# How a Minibinder Meets a DUF5753 Domain-Containing Protein

The target is a DUF5753 domain-containing protein from Streptomyces.

Target sequence: MRDQRGIAMKMAAKAINASVSKVSRLERAVSPPDVHDVAALATWYKLPAEDRAHLEALARRAQEAEWFEPYSDYTPVWMHRLMGLEAMSVQLMTYEMKIVPGLMQSDEYARQIISNGLRAADGDQVDPRVRLRQERQRRFFDQAQPPQATFLLDESIIYRQVGDPQTMRGQLLKLLDFLDVPDVSIRFVPFDSAVVSNYGSMTHLVFGDGGLPPMVYIEGNDAATYHSKTEDVERHVELMLRLSGEAAVSRRQSRSMIHKALERFSE

The binder is a 73-residue minibinder, and its starting sequence is the first template.

Starting binder: MSEAEKFVESMTDEEFDKKIEEIKKYVKLGGVWFDVYKAALEIAKKHQPDDKDAQFLYALLERYERKQNRRRR

The two are predicted to dock like this:
Amino acid sequence: MRDQRGIAMKMAAKAINASVSKVSRLERAVSPPDVHDVAALATWYKLPAEDRAHLEALARRAQEAEWFEPYSDYTPVWMHRLMGLEAMSVQLMTYEMKIVPGLMQSDEYARQIISNGLRAADGDQVDPRVRLRQERQRRFFDQAQPPQATFLLDESIIYRQVGDPQTMRGQLLKLLDFLDVPDVSIRFVPFDSAVVSNYGSMTHLVFGDGGLPPMVYIEGNDAATYHSKTEDVERHVELMLRLSGEAAVSRRQSRSMIHKALERFSE
Amino acid sequence: MSEAEKFVESMTDEEFDKKIEEIKKYVKLGGVWFDVYKAALEIAKKHQPDDKDAQFLYALLERYERKQNRRRR
């Protein structure tokens, strides 16, 4: 039993070592060594040329998706995966129950959310984190082929005041602007929905042909969870589709709901 | 559970952590690179279903993901 366990782990370590043994850390700084690592694995496992080409293309997209590296002092480690996956996606659907999604936040709304999550001693980190949020949004929406993005929002989000009323008005006006962006859909799950989510947020990420398999990201109270197994992804997507079935289907209805919510935040 | 999953599940936290640190010496497991390597291993398992190295490495990465999911901070 110990012998079998030790042998298996030694073999796994050998496979990794043999695959990447010729690439030094300095060569990684000059060449993209992470692409070399993927190519080495494909060679080690004798993958067909088509699979090797697919993985190498995936590795290049992953390297390009690390746009946030200059902000690493202000980026929690757990966010690195999410921001990279967003940058690699071709289609995204987000359900949010509590706050406006980060991709859609105005600067002042984001400032309030970030401030709430930081200790008073860390106040000098607010501005850099707001700028990171802005760059995340720019990178997502301003690319040549932006992802198809659906934001499925609980109706309570547009009534729950974040910051002062002026902050909330600015956020709602930004949502109205998003209704005119091609490839963006905003829909609201009404207060009387027959479908209830146990999750405060769920994000379904689709990467298209030559990309990663679809994934679901779930942010909870104590943990962030990524699901990549097909049956887990499908289970969560089924819930999102049921919530979507409760939501208004037209842009006009979404615009009307936002305008109604704006009446609450006069001044 | 597969034999690889049972093997990885039976590892102590110390054994597991040592193996992950050894693997990190040679491959980047942070950010989206975790997903890229996991995709590569999934293809390897499918193409070479008798290859126990790919199975065990994939199982290690799955346990690593569960640990990372619990450590949101």

Structures and outcomes alike are computed, not measured: each change in binding reflects how a structure prediction model scores the interface of that variant.

## Helix 3 and the C-terminal tail

The first design carries one swap, V36L, in the middle of the binder's helix 3. It underperforms the template in silico, so V36 stays. In the template, V36 lightly touches the target's V38, L58, A59, A62 and L212. L36 packs more firmly on L58, A62 and L212, yet the score falls. Perhaps the longer side chain is a poorer fit in this greasy spot, though the contacts alone don't show why.

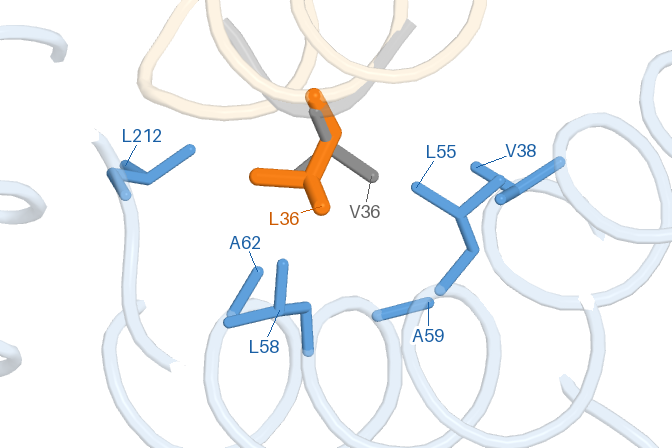
Close-up of V36L beside target residues V38, L58, A62 and L212, with the old side chain in gray, the new one in orange and the target in blue. Each close-up shows one of several predicted models, with close polar atoms joined by dashes; the text follows the consensus of the predictions, so the two can differ.

Next comes R72L, in the loop that ends the binder. The modelled interaction is essentially unchanged, and the template keeps R72. The arginine packs on the target's W78 and A223; the leucine does the same and adds A224. Both side chains can lay hydrocarbon against W78, which may be why the loss of a positive charge goes almost unnoticed.

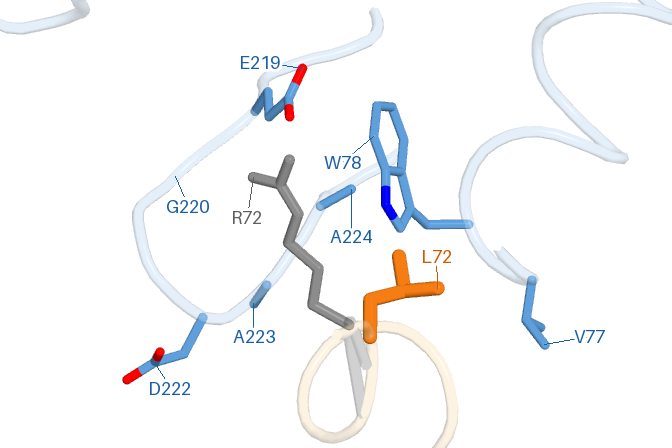
Close-up of R72L beside target residues W78, A223 and A224.

The next design swaps V32A, near the start of helix 3. It ranks level with the template, which is kept as it is. V32 packs on the target's A62, G84, L85 and M88, while the smaller A32 holds only A62 and G84. Neighboring D35 now packs on L85, which may make up part of the loss.

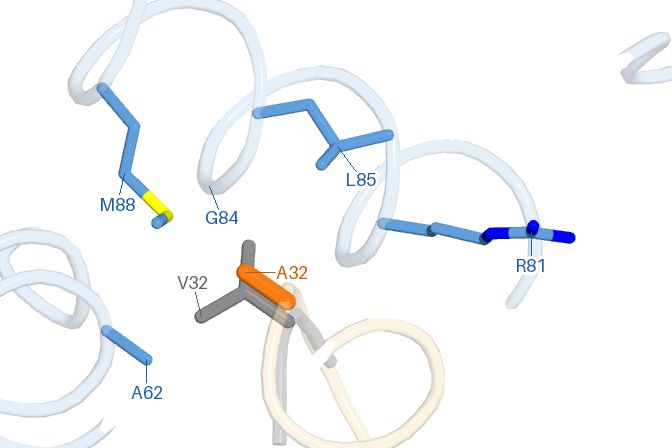
Close-up of V32A beside target residues A62, G84, L85 and M88.

## Helices 2 and 4 along the target's first helices

Two swaps arrive together: Y26R in helix 2 and A44N in helix 3. The pair outperforms the template in silico, and both are carried forward. Y26 packs on the target's N17 and V20; R26 instead forms a hydrogen bond to N17. Position 44 packs on the target's Y45 before and after. K28 loses its salt bridge with D34. A polar partner for N17 is a plausible gain, but the pair was scored as one, so neither swap can claim the credit.

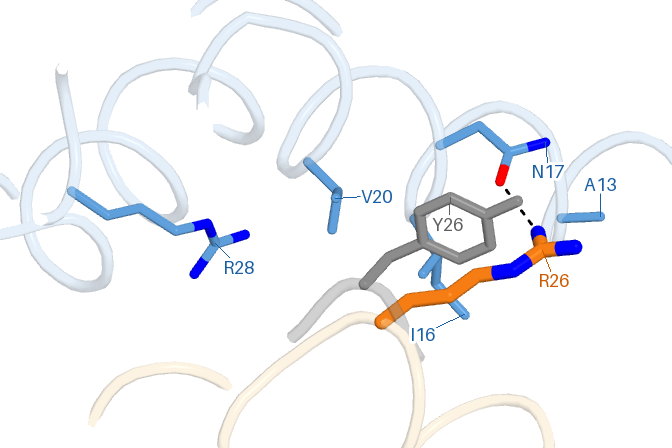
Close-up of Y26R beside target residues N17 and V20.

K19F in helix 2 and F56Y in helix 4 are tried on the new template. The design is inferior by the score, and both positions revert. K19 packs on the target's M9, and F19 reaches A13 and I16 as well. F56 packs on A8 and M9, whereas Y56 moves to A12, A15 and I16. The contacts are no fewer, so they don't explain the drop. One possibility is that the tyrosine's hydroxyl is poorly placed among these mostly nonpolar residues.

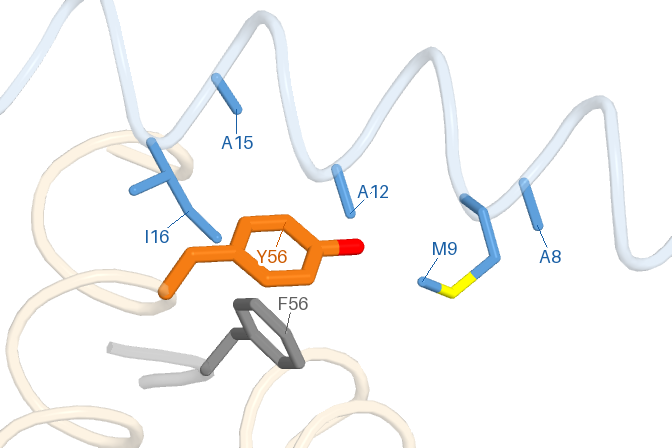
Close-up of F56Y beside target residues A8, M9, A12, A15 and I16.

## The charged side of helix 3

A single swap, E42R, reverses a charge on helix 3. It is predicted to be strongly harmful, and E42 remains. The glutamate makes no lasting contact with the target, while R42 packs on P213. The visible losses lie elsewhere: K28 no longer packs on the target's D34, and W33 gives up V35 and V38. Reversing the charge may disturb the binder's placement, but the new contact itself offers no clear reason.

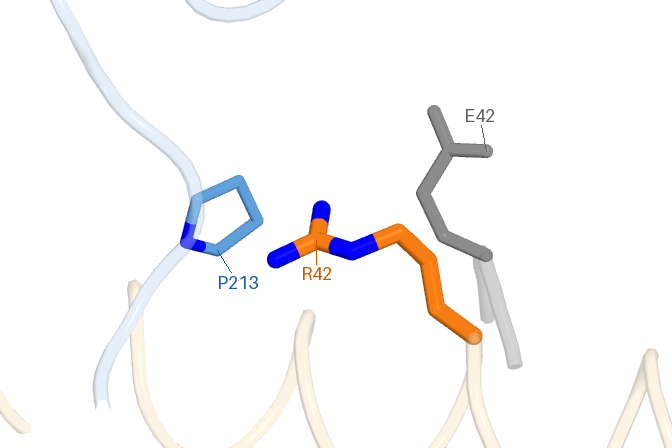
Close-up of E42R beside target residue P213.

The following design pairs F7Y in helix 1 with F34I in helix 3. The modelled interaction gets stronger, and the template takes on both. Y7 still packs on the target's R5 but lets go of M9; I34 packs on R81, just as F34 did. Elsewhere, the binder's E65 now packs on R81 and its R72 on D222, while E15 and E62 lose salt bridges with R5 and K229. The gains and losses are mixed, and nothing here separates one swap's effect from the other's.

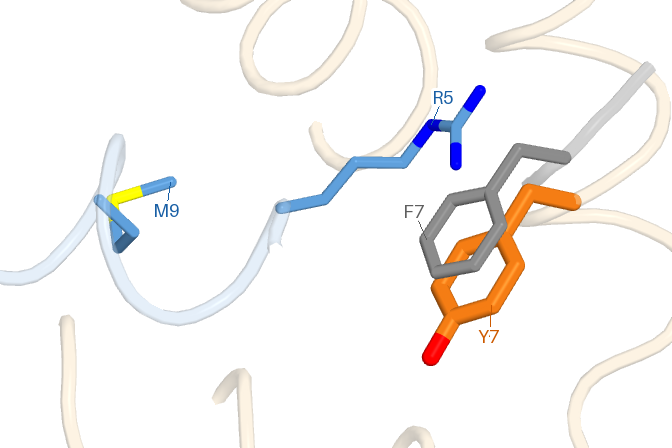
Close-up of F7Y beside target residues R5 and M9.

D35E keeps the negative charge at position 35 of helix 3 and lengthens the side chain. The design underperforms in silico, and D35 stays. Both acids form a salt bridge with the target's R81 and pack on L212 and M215. What changes is nearby: I34 no longer packs on R81, nor R72 on D222. The extra length may push the neighbors out of place, so the right charge doesn't seem to be enough here.

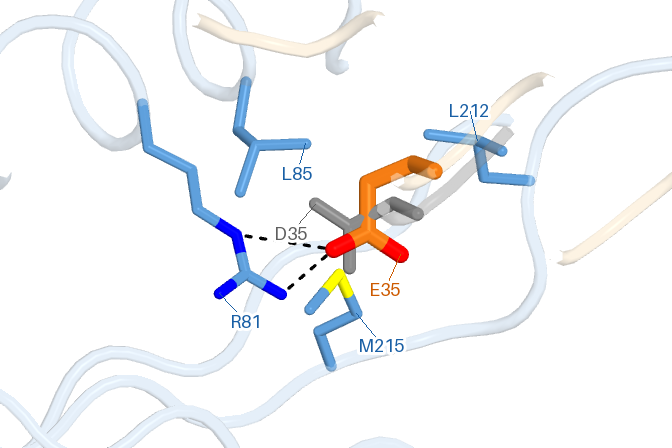
Close-up of D35E beside target residues R81, L212 and M215.

## Where helix 3 meets the target's Y45

A40Y in helix 3 and A54F in helix 4 both put an aromatic ring where an alanine was. Together they rank below the template, which keeps its alanines. A40 packs on the target's L55; Y40 adds L41 and Y45. Position 54 packs on Y45 either way. The whole predicted pose shifts, however. W33 and Y37 lose V38, and the binder's K38 comes near R81, a like charge. The added bulk probably forces that shift, at a cost the new contacts don't repay.

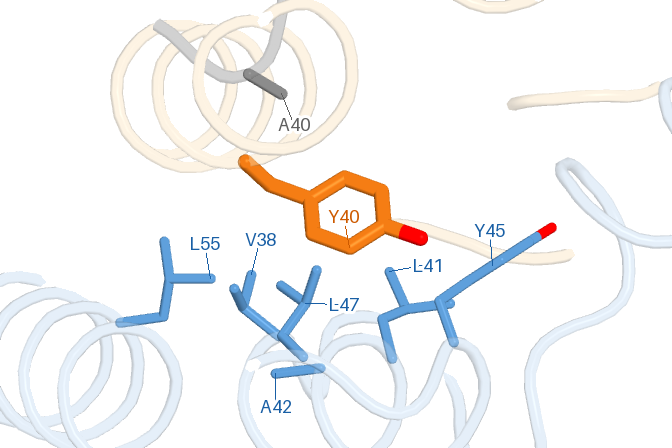
Close-up of A40Y beside target residues L41, Y45 and L55.

Q48S and D51N fall in the loop after helix 3. The pair is predicted to be harmful, and neither is kept. Q48 forms a hydrogen bond to the backbone of the target's Y45; the shorter S48 makes no lasting contact. Residue 51 only grazes Y45, as aspartate or asparagine. The lost hydrogen bond is the likelier reason, though the swaps were not scored apart.

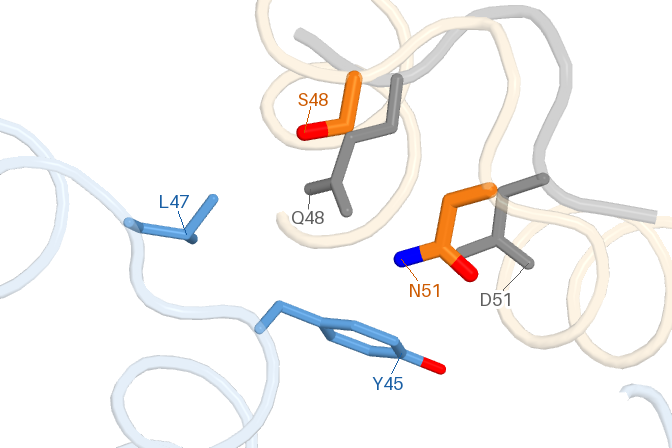
Close-up of Q48S and D51N beside target residues Y45 and L47.

## The tryptophan site and its surroundings

V27E, in the loop before helix 3, comes with W33T, near that helix's start. The modelled interaction becomes far weaker, and both residues revert. V27 packs on the target's D37. W33 packs on D34, V38, A59, A62, Q63 and E66, with a hydrogen bond to E66. The model gives no dependable placement for the new side chains, so their contacts can't be compared. Two reasons are plausible: threonine is too small to replace the tryptophan's broad surface, and glutamate sets a negative charge near D37.

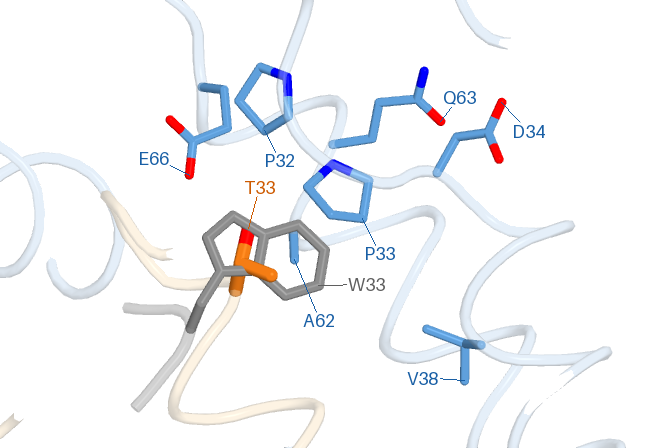
Close-up of W33T beside target residues D34, V38, A62, Q63 and E66.

The swaps I23T in helix 2 and L60F in helix 4 share the next design. It ranks lower than the template, which is unchanged. I23 makes no lasting contact with the target in either form, and L60 has only a faint touch on M9, which F60 loses. Y37 also gives up L41, and R72 gives up D222. With so little direct contact, the effect may come through the binder's own packing, but the interface doesn't settle it.

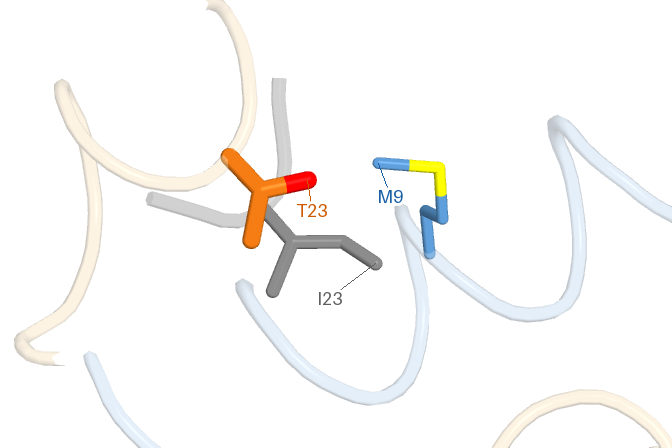
Close-up of I23T near target residue M9.

D35Q removes the charge at position 35, alongside R73G at the binder's last residue. The design is inferior by the score, so D35 and R73 remain. Q35 still packs on the target's L212 and M215, but the salt bridge with R81 is gone, as expected for a neutral side chain. I34 loses R81 and R72 loses D222 as well. G73 gains only a faint touch on W78. The missing salt bridge is a reasonable explanation, although R73G may contribute.

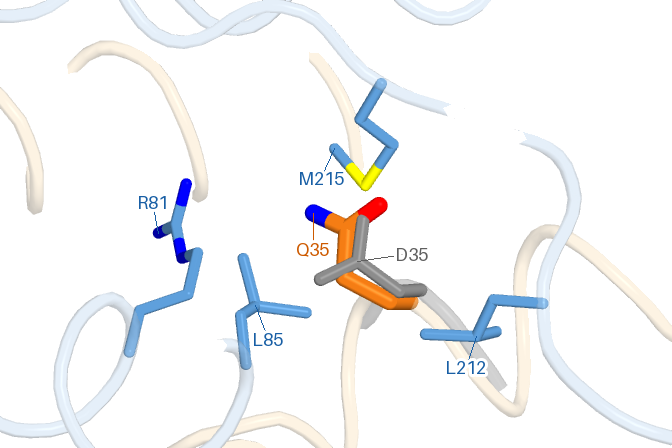
Close-up of D35Q beside target residues R81, L212 and M215.

## Packing between helices 3 and 4

I43M in helix 3 and A54L in helix 4 are scored together. The pair underperforms the template, and neither swap is adopted. I43 packs on the target's L47, D51 and L55; M43 keeps all three and adds H54. L54 loses Y45 and only brushes T43. The pose shifts again, and L41 loses Y45 while K28 loses D34. A bulkier residue at position 54 may crowd Y45, but the pairing leaves this open.

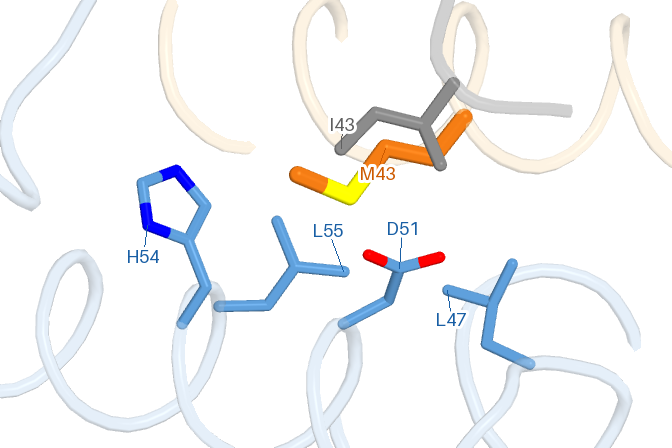
Close-up of I43M beside target residues L47, D51, H54 and L55.

V36F in helix 3 is joined by L57W in helix 4. The design falls far below the template, which keeps V36 and L57. V36 packs on the target's V38 and L58, and F36 adds L55 and A59. L57 just reaches Y45, while W57 makes no lasting contact. The pose moves, and both K28 and W33 lose D34. Two large rings may be more than this closely packed region can hold, though their shares of the loss are unknown.

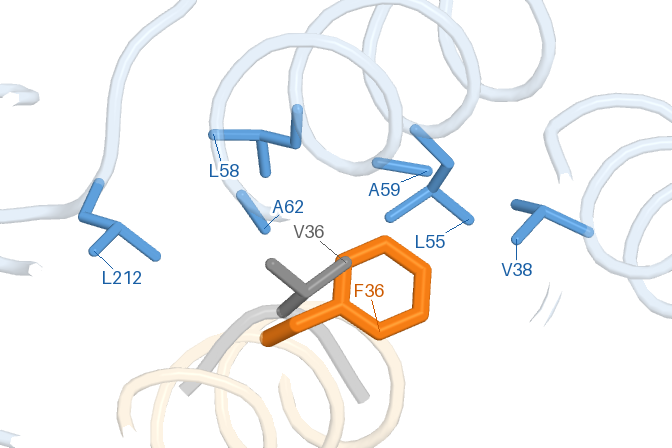
Close-up of V36F beside target residues V38, L55, L58 and A59.

## Helix 2 and the R81 salt bridge

R26A returns to position 26 in helix 2, alone this time. It outperforms the template in silico, and A26 is carried forward. In the current template R26 only grazes the target's N17 and D37, and A26 touches A15 and D37 just as lightly. R72 loses D222. Little contact is given up at position 26 itself, but that doesn't explain why the score improves.

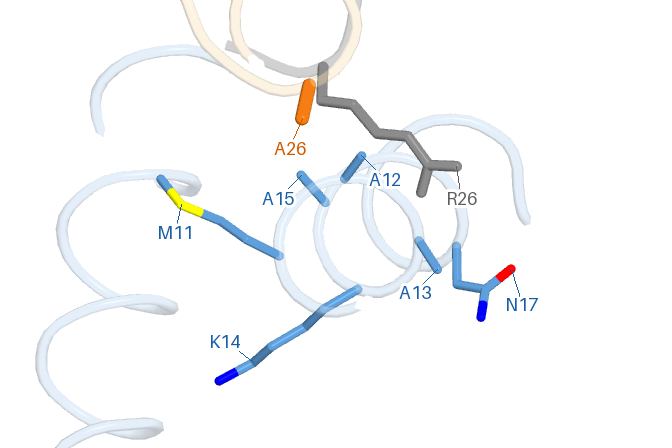
Close-up of R26A near target residues A15 and N17.

D35P and N44D both alter helix 3. The pair is predicted to be severely harmful, and the template stands. D35 holds its salt bridge with the target's R81 and packs on L212 and M215; N44 packs on Y45. Neither replacement is placed reliably by the model. Proline can't form the salt bridge and tends to break a helix, a likely cause of the loss, though N44D is not tested separately.

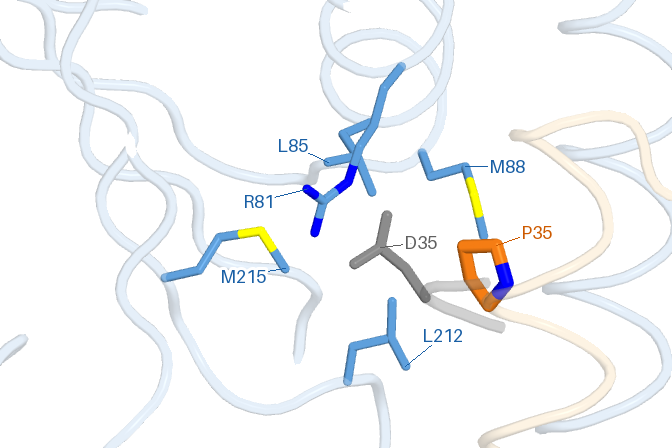
Close-up of D35P beside target residues R81, L212 and M215.

## The best design

The best design is the template with R26A. Relative to the start it carries F7Y, Y26A, F34I and A44N, and it ranks far higher by the score.

Best binder: MSEAEKYVESMTDEEFDKKIEEIKKAVKLGGVWIDVYKAALEINKKHQPDDKDAQFLYALLERYERKQNRRRR

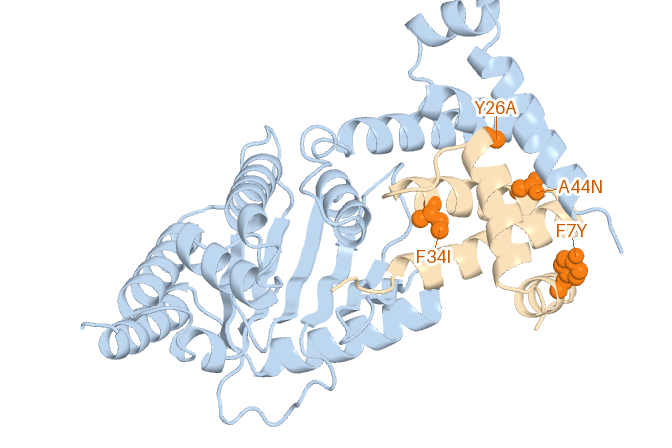
The whole final complex, with the target in pale blue, the binder in pale orange and the side chains that differ from the start as orange spheres.

## What this target wants from a binder

The predictions favor a binder whose helix 3 carries most of the interface. At its start, W33 offers a broad aromatic surface to D34, V38, A59, A62 and Q63 and a hydrogen bond to E66; its one replacement, made alongside V27E, scores far lower. Position 32 tolerates a smaller nonpolar residue.

Position 35 favors aspartate. Glutamate keeps the charge but ranks lower, and glutamine and proline also do so, each with a second swap. Position 36 favors valine: leucine alone is inferior, and phenylalanine fails in a pair.

Near Y45, compact residues at 40 and 54 look safest, since bulkier ones appear only in lower-ranked pairs. Q48's hydrogen bond to the Y45 backbone seems worth keeping. At position 26, alanine outranks arginine directly, so reaching for N17 isn't essential. The tail is forgiving at position 72, where leucine matches arginine.

What to avoid is reversing the charge at E42, adding bulk where helix 3 already packs closely, and counting contacts as proof: several designs gain contacts and still rank lower.